An antibody against the bacterial hydrogenase assembly chaperone HypC/HupF faced a chemically mixed surface. Aliphatic and aromatic side chains from strands, loops and a helical region lay alongside arginines, glutamates and a histidine, so covering the hydrophobic area also meant accommodating polar groups and charges of both signs.

Target sequence: MCIAVPMKIVELNYPMAICEAKGVRREVNLMLLDESNVKVGDYVVVHVGTAIEVIREEEAKKIWELYEEIEALLEEG

Starting antibody Fv: VH: QITLKESGPTLVKPTQTLTLTCTVSGFSLTSYYVNWIRQPPGKALEWLGVIDSKGGTAYNAAFMSRLTITKDNSKNQVVLTMNNMDPVDTATYYCARSSVNILDLYFAYWGQGTLVTVSS VL: DIQMTQSPSSLSASVGDRVTITCKASQDIYNGVAWYQQKPGKAPKLLIYDADNLETGVPDRFSGSGYGTDFTFTISSLQPEDIATYFCQQDFVVPLTFGQGTKLEIK

The predicted pose of the binder on its target:
């Protein structure tokens, strides 16, 4: 429904992080997440530059698989 | 066909509130984000903010104290409200949407733009 | 906020010339650059995304390159219809920011 994107934390200087998905890196604000609950390697759901939730890796992969299927169908026309 | 079209007043007096409507066609506001971007005459574009598919918003901090973006999904409309207008806010205002890639924070679809002049 | 510094600010070239425009980001933005064409009185048109990917329907005389802080936009053989202002945009961090543009004219 909402397009909030799973990304992996690859660098962390709380409250800011560098996150990555699909070859793209973004600087992401983690202020909505507790510092004790985030570390490099974690997956977060990112909405317009802000992480709103920590999720499991397997959930992130399932979300990306769904999005990739949708994007492919839209491009085929 | 994907289209966006801005409408609203073209002349606003200082201190007044600007309300612009973006009417969209060819896609659902429940599936895509709509951004507002402005361009002062002869100057660079400025990103104002975005409304997501669920009605959540994010704003450029430079404008957030006086900027509100709302939408009505059933009317295919996104509304920009900007309080306390000043002559420096004179610009062409655009609404815009990204491409099909959901990571995209760049804009493949733009409205034609509407020039808003703020003067006494 | 990230500043995107374009050069040159304006440029005159002949039909058939190779044209090169640069953007420098005030910090590392990886490949997070898009390039636009804007003709007078018109909305911007997306040409290049993620530094070097050509948008669908854009002629292949347009290209982009770069990574980190230094980015280049190239028109391999200038055509009369390419008269426009060209500008870059970073999409690495909010707020999204744009270069002020390069005005391209035909001699």
């Amino acid at each position: 429904m909402c397009i909030a994107v799973p990304m992996k934390i690859v660098e962390l200087n709380y409250p800011m992080a560098i996150c990555e998905a699909k070859g793209v890196r973004r600087e992401v604000n983690l202020m909505l997440l507790d510092e004790s609950n985030v570390k490099v390697g974690d997956y977060v759901v990112v909405h317009v530059g802000t992480a709103i939730e920590v999720i499991r890796e397997e959930e992130a992969k399932k979300i990306w698989e769904l999005y990739e299927e949708i994007e492919a169908l839209l491009e085929e026309g | 066909q994907i289209t966006l079209k801005e409408s609203g007043p073209t002349l606003v007096k200082p201190t007044q509130t600007l309300t612009l409507t973006c009417t969209v066609s060819g896609f659902s506001l429940t599936s895509y984000y709509v951004n507002w971007i402005r361009q002062p005459p002869g100057k660079a574009l400025e990103w104002l903010g975005v409304i997501d598919s669920k009605g959540g918003t994010a704003y450029n901090a430079a404008f957030m104290s006086r900027l509100t973006i709302t939408k009505d999904n059933s009317k295919n409309q996104v509304v920009l409200t900007m309080n306390n207008m000043d002559p420096v806010d004179t610009a062409t205002y655009y609404c815009a949407r990204s491409s099909v890639n959901i990571l995209d924070l760049y804009f493949a679809y733009w409205g034609q733009g509407t020039l808003v002049t703020v003067s006494s | 906020d990230i500043q995107m510094t374009q050069s040159p600010s304006s440029l005159s070239a002949s039909v058939g010339d190779r044209v090169t425009i640069t953007c420098k980001a005030s910090q590392d933005i990886y490949n997070g650059v898009a390039w636009y064409q804007q003709k007078p009185g018109k909305a911007p048109k997306l040409l290049i995304y993620d530094a070097d990917n050509l948008e669908t329907g854009v002629p292949d005389r347009f290209s982009g390159s770069g990574y980190g802080t230094d980015f280049t936009f190239t028109i391999s053989s200038l055509q009369p219809e390419d008269i426009a202002t060209y500008f870059c945009q970073q999409d690495f961090v909010v707020p999204l920011t744009f270069g002020q543009g390069t005005k391209l004219e035909i001699k």

All structures and binding outcomes were computational predictions, and none was measured. Residues were numbered sequentially along each chain, without an antibody numbering scheme. Each variant was compared with the parent sequence, the best design at that point.

## Variant 1: heavy-chain 100

The replacement Val100Asp in CDR-H3 removed a valine that rested against target Leu74 and Glu75. It was predicted to weaken binding. No reliable complex emerged, so repulsion from Glu75 was only a possible explanation in this background.

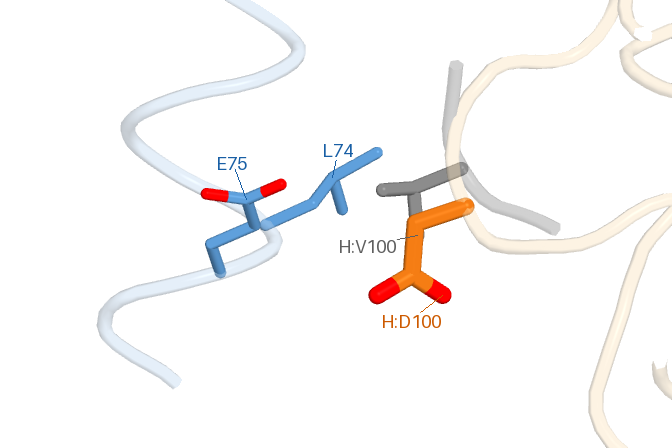
Heavy-chain Val100Asp overlaid on the parent pose, with the old side chain gray, the new one orange, and target Leu74 and Glu75 blue. The close-ups each come from a single predicted structure, whose polar contacts are dashed; the description keeps to bonds found in a majority of the models.

## Variant 2: heavy-chain 52, light-chain 31

Heavy-chain Asp52Ser in CDR-H2 was paired with light-chain Asn31Thr in CDR-L1. The aspartate had hydrogen-bonded to target His47, while the asparagine grazed target Gly23. The pair underperformed in silico and could not be placed confidently. Serine may have been a poorer partner for the histidine.

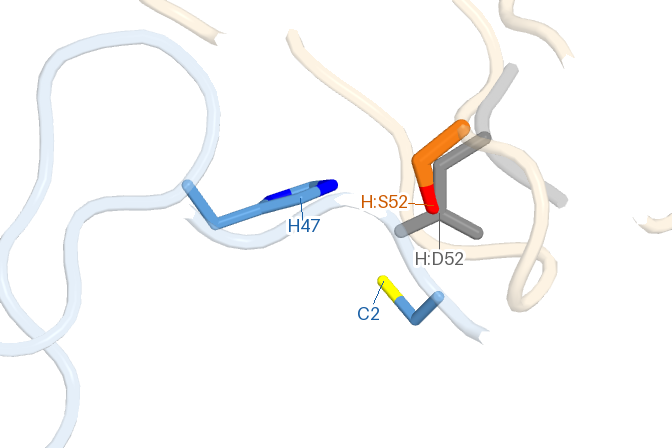
Heavy-chain Asp52Ser overlaid on the parent pose, near target Cys2 and His47.

## Variant 3: heavy-chain 33 and 105

Tyr33Phe in CDR-H1 accompanied Leu105Asp in CDR-H3. The tyrosine had contacted target Ile3 and Val48 and hydrogen-bonded to the Ile3 backbone, while the leucine lay against target Arg26. Predicted binding was essentially unchanged, and neither replacement was kept. Asp105 formed a salt bridge with Arg26, perhaps offsetting the lost hydrogen bond and looser packing at Phe33.

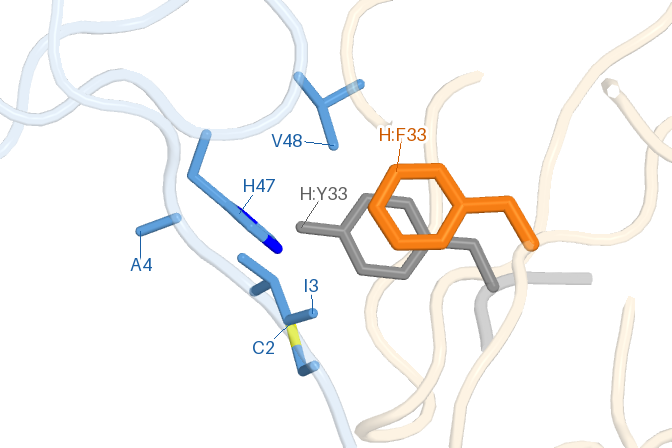
Heavy-chain Tyr33Phe near target Ile3 and Val48.

## Variant 4: heavy-chain 54 and 100

Lys54Ile in CDR-H2 was combined with Val100Asp. The lysine had touched target Cys2, and the valine target Leu74 and Glu75. This variant was expected to be a stronger binder and became the parent sequence.

Ile54 made no persistent contact, Asp100 only brushed target Glu71, and heavy-chain Ser53 lost its hydrogen bond to the target Met1 backbone, so the contacts did not explain the gain. Comparison with Val100Asp alone indicated that Lys54Ile helped when Asp100 was present.

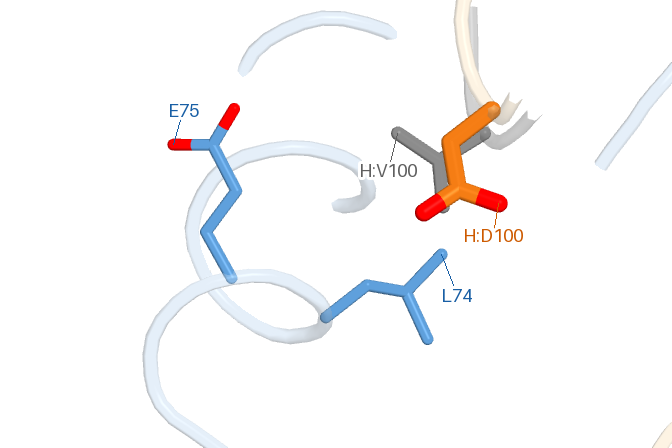
Heavy-chain Val100Asp near target Leu74 and Glu75.

## Variant 5: heavy-chain 100, light-chain 92

Heavy-chain Asp100Asn neutralized the residue near target Glu71, and light-chain Phe92Tyr added a hydroxyl in CDR-L3. Phe92 had packed against target Ile18, Arg25, Arg26 and Glu27, sharing a backbone hydrogen bond with the last. The predicted effect was negative. Without a dependable pose, the cost could not be traced to either the lost charge or the more polar ring.

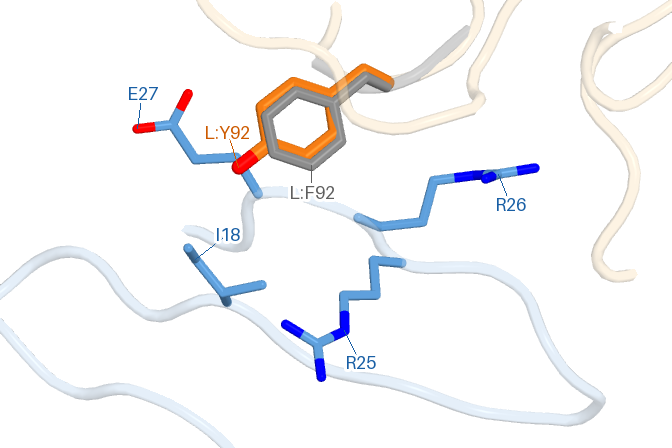
Light-chain Phe92Tyr among target Ile18, Arg25, Arg26 and Glu27.

## Variant 6: heavy-chain 52

Asp52Ser alone replaced the hydrogen-bond partner of target His47. It was predicted to weaken binding greatly, leaving no credible complex. The longer, charged aspartate probably engaged the imidazole in a way that a short hydroxyl side chain could not.

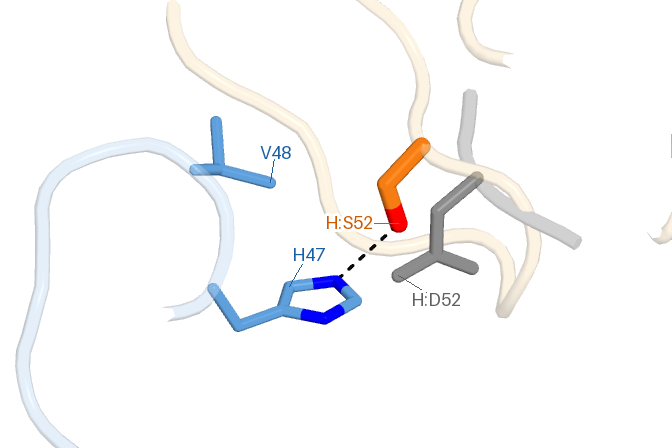
Heavy-chain Asp52Ser beside target His47 and Val48.

## Variant 7: heavy-chain 99, light-chain 92

Heavy-chain Ser99Thr altered a CDR-H3 residue without lasting target contact, while light-chain Phe92Met removed the ring lying across target Ile18 and Arg25 to Glu27. The variant was much less likely to bind, by the model. Its placement was uncertain, but flexible methionine may have covered the strand poorly, or threonine may have disturbed CDR-H3.

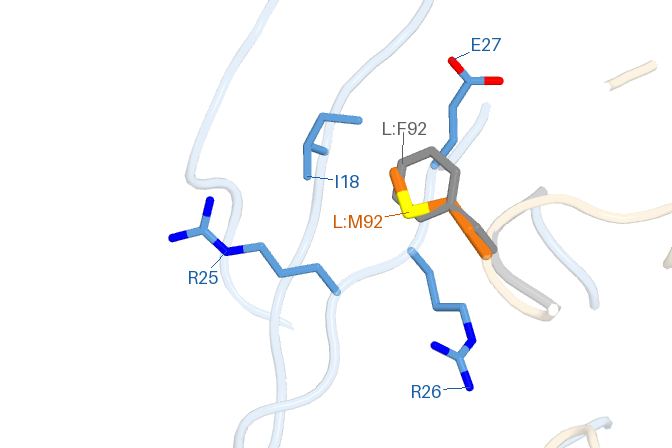
Light-chain Phe92Met among target Ile18, Arg25, Arg26 and Glu27.

## Variant 8: heavy-chain 104

Asp104Gly removed a CDR-H3 side chain that had no stable contact with the target. The variant outperformed the parent sequence in silico and was carried forward. Gly104 made only glancing contact with target Arg26. Greater backbone freedom, or removal of an unpaired charge near the interface, may have helped the neighboring heavy-chain Leu103 settle.

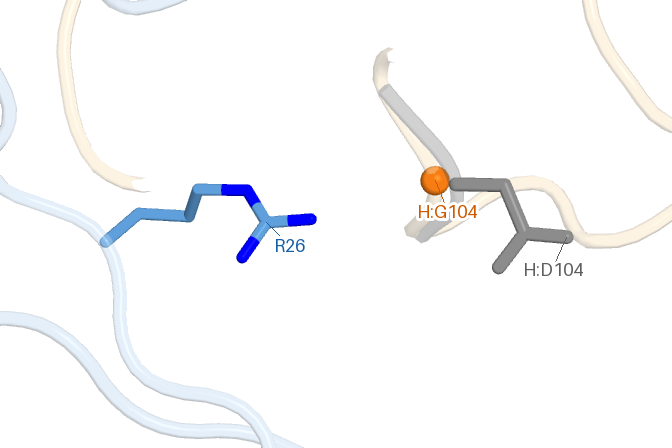
Heavy-chain Asp104Gly near target Arg26.

## Variant 9: light-chain 30

Tyr30Asp replaced a CDR-L1 ring that rested on target Ile18 and Arg25. A weaker binder was expected. Aspartate retained the Arg25 contact but lost Ile18, and light-chain Gln27 gained a hydrogen bond to target Glu27. The lost hydrophobic coverage apparently outweighed that gain.

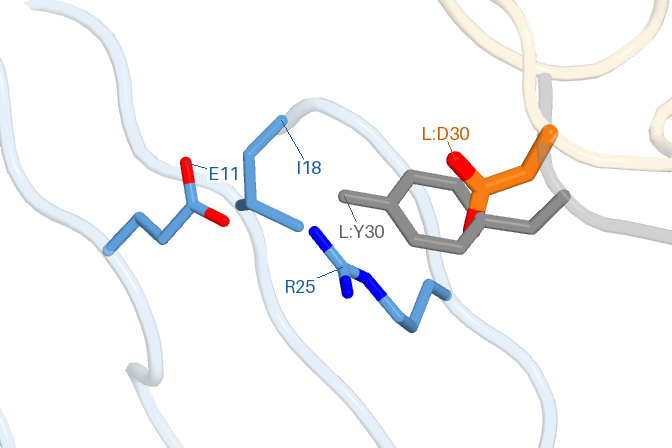
Light-chain Tyr30Asp near target Glu11, Ile18 and Arg25.

## Variant 10: heavy-chain 58, light-chain 30

Heavy-chain Ala58Gly deleted a CDR-H2 methyl group beside target Val48, and light-chain Tyr30Met replaced the ring on target Ile18 and Arg25. The predicted effect was strongly negative, with no well-defined pose. Reduced packing at either site could have been responsible.

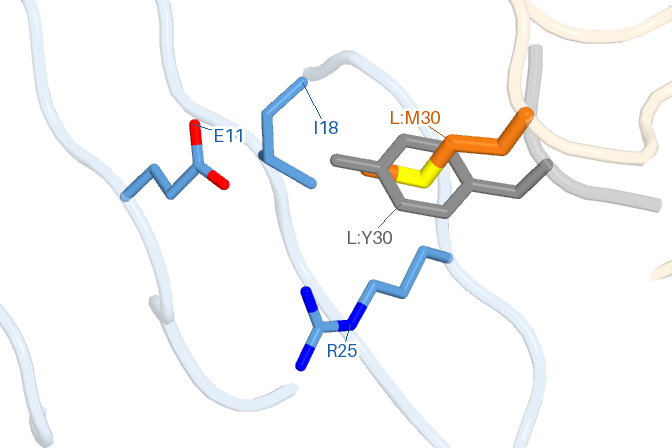
Light-chain Tyr30Met near target Glu11, Ile18 and Arg25.

## Variant 11: light-chain 93

Val93Ile enlarged a CDR-L3 residue lying against target Glu27. The replacement was predicted to weaken binding. Isoleucine kept the same contact, suggesting that extra hydrocarbon was poorly suited to the space beside a carboxylate.

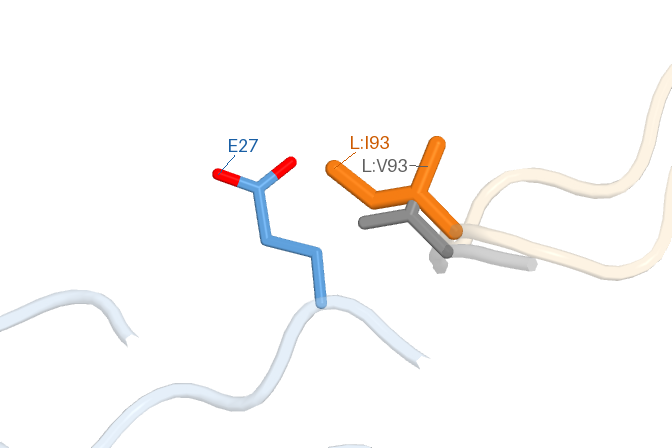
Light-chain Val93Ile beside target Glu27.

## Variant 12: light-chain 30 and 91

Tyr30Phe removed the hydroxyl from the ring on target Ile18 and Arg25. Asp91Leu replaced a CDR-L3 residue that held target Arg26 through a salt bridge and a backbone hydrogen bond. Together they underperformed severely in silico and gave no trustworthy complex. Leucine's inability to pair with arginine was a plausible cause, although the hydroxyl may also have mattered.

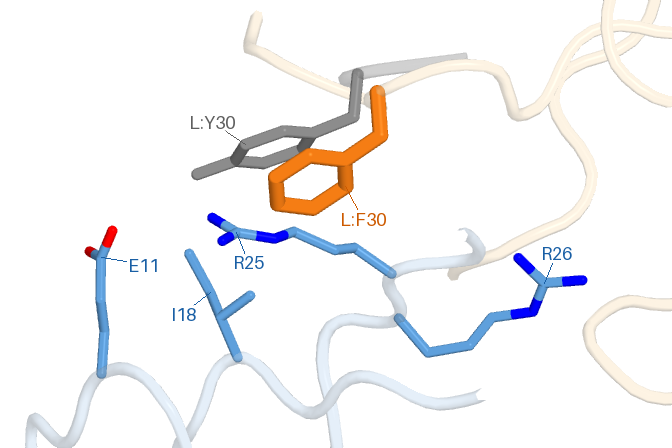
Light-chain Tyr30Phe overlaid on the parent pose, with target Glu11, Ile18, Arg25 and Arg26.

## Variant 13: heavy-chain 102, light-chain 31

Heavy-chain Ile102Tyr in CDR-H3 came with light-chain Asn31Trp. The isoleucine had nestled against target Val5, Trp64 and Tyr67, and the asparagine by now hydrogen-bonded to the target Gly23 backbone. The model made binding far less likely. New contacts could not be assigned, but either aromatic group may have been too bulky.

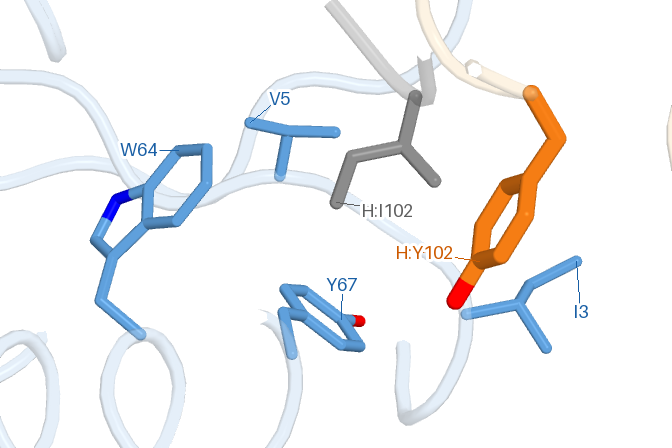
Heavy-chain Ile102Tyr overlaid on the parent pose, with target Ile3, Val5, Trp64 and Tyr67.

## Variant 14: heavy-chain 103, light-chain 30

Heavy-chain Leu103Val shortened a CDR-H3 residue that contacted target Val5, Ala21, Lys22, Val24 and Trp64, its backbone bonding to Arg26. Light-chain Tyr30Glu replaced the ring on target Ile18 and Arg25. The variant was expected to be a much weaker binder. Its pose remained unresolved, though both replacements plausibly sacrificed hydrophobic contact.

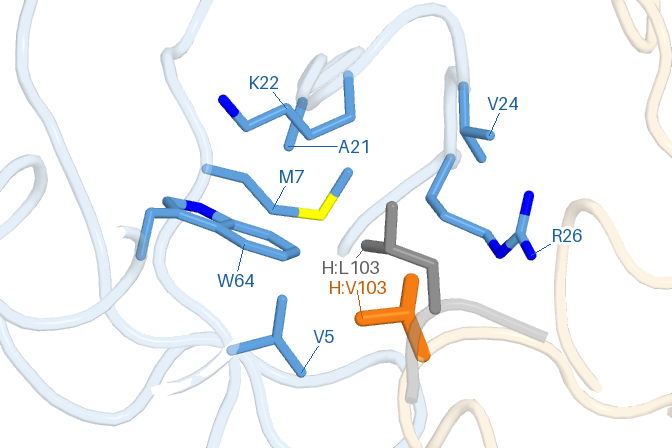
Heavy-chain Leu103Val overlaid on the parent pose, among target Val5, Ala21, Val24 and Trp64.

## Variant 15: heavy-chain 52, light-chain 31

Heavy-chain Asp52Ser was joined by light-chain Asn31Leu. The aspartate had touched target Ile3 and hydrogen-bonded to His47, and the asparagine had bonded to the target Gly23 backbone. Predicted binding fell sharply, and no convincing complex formed. Asp52Ser had already been costly alone, so the contribution of leucine remained unknown.

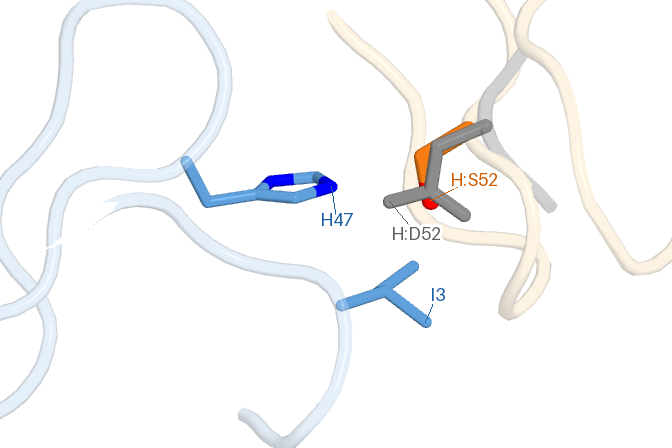
Heavy-chain Asp52Ser overlaid on the parent pose, near target Ile3 and His47.

## Variant 16: light-chain 93 and 95

Val93Ser and Pro95His both lay in CDR-L3, where the valine touched target Glu27 and the proline had no consistent target contact. The pair was predicted to strengthen binding and was retained.

Ser93 added a hydrogen bond to Glu27 while still packing against it, and His95 made no lasting contact. Light-chain Tyr30 gained a hydrogen bond to target Glu11, while heavy-chain Val50 lost contact with target Val48. A hydroxyl probably suited the glutamate better than valine or isoleucine did, although removing proline may also have adjusted the loop.

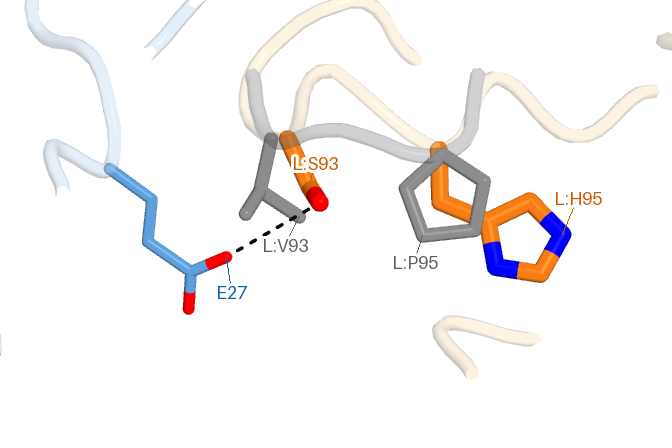
Light-chain Val93Ser and Pro95His with target Glu27.

## The resulting interface

Variant 16 was the best design, carrying heavy-chain Lys54Ile, Val100Asp and Asp104Gly with light-chain Val93Ser and Pro95His. It far outperformed the starting antibody in silico, although its interface was predicted with only moderate confidence.

Final sequence: VH: QITLKESGPTLVKPTQTLTLTCTVSGFSLTSYYVNWIRQPPGKALEWLGVIDSIGGTAYNAAFMSRLTITKDNSKNQVVLTMNNMDPVDTATYYCARSSDNILGLYFAYWGQGTLVTVSS VL: DIQMTQSPSSLSASVGDRVTITCKASQDIYNGVAWYQQKPGKAPKLLIYDADNLETGVPDRFSGSGYGTDFTFTISSLQPEDIATYFCQQDFSVHLTFGQGTKLEIK

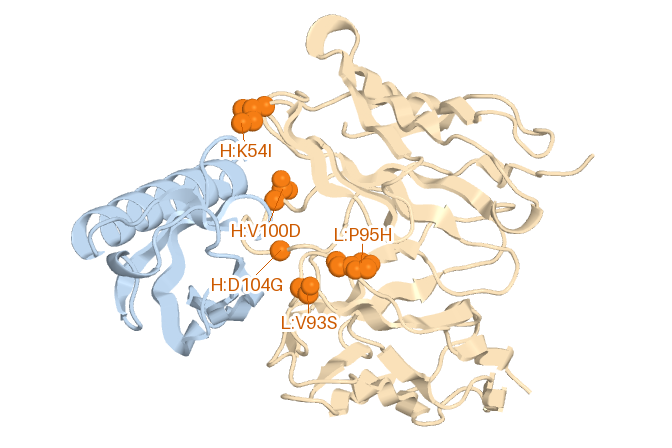
The final complex, with the target pale blue, the binder pale orange, and side chains differing from the start as orange spheres.

The predictions favored aliphatic side chains at heavy-chain Ile102 and Leu103 against the target patch around Val5 and Trp64, and aromatic rings at light-chain Tyr30 and Phe92 over target Ile18 and Arg25. Carboxylates had defined partners, heavy-chain Asp52 with target His47 and light-chain Asp91 with target Arg26. Small polar residues at light-chain 31 and 93 bonded to target Gly23 and Glu27, while light-chain Val94 covered target Val48 and the heavy-chain Ser31 backbone met target Met1.

The predictions also favored glycine at heavy-chain 104, but aspartate at heavy-chain 100 only alongside Ile54. Single replacements argued against serine at heavy-chain 52, aspartate at light-chain 30 and isoleucine at light-chain 93. Paired replacements argued, less conclusively, against resizing the CDR-H3 hydrophobic residues, altering light-chain Phe92 or giving up the salt bridge to target Arg26.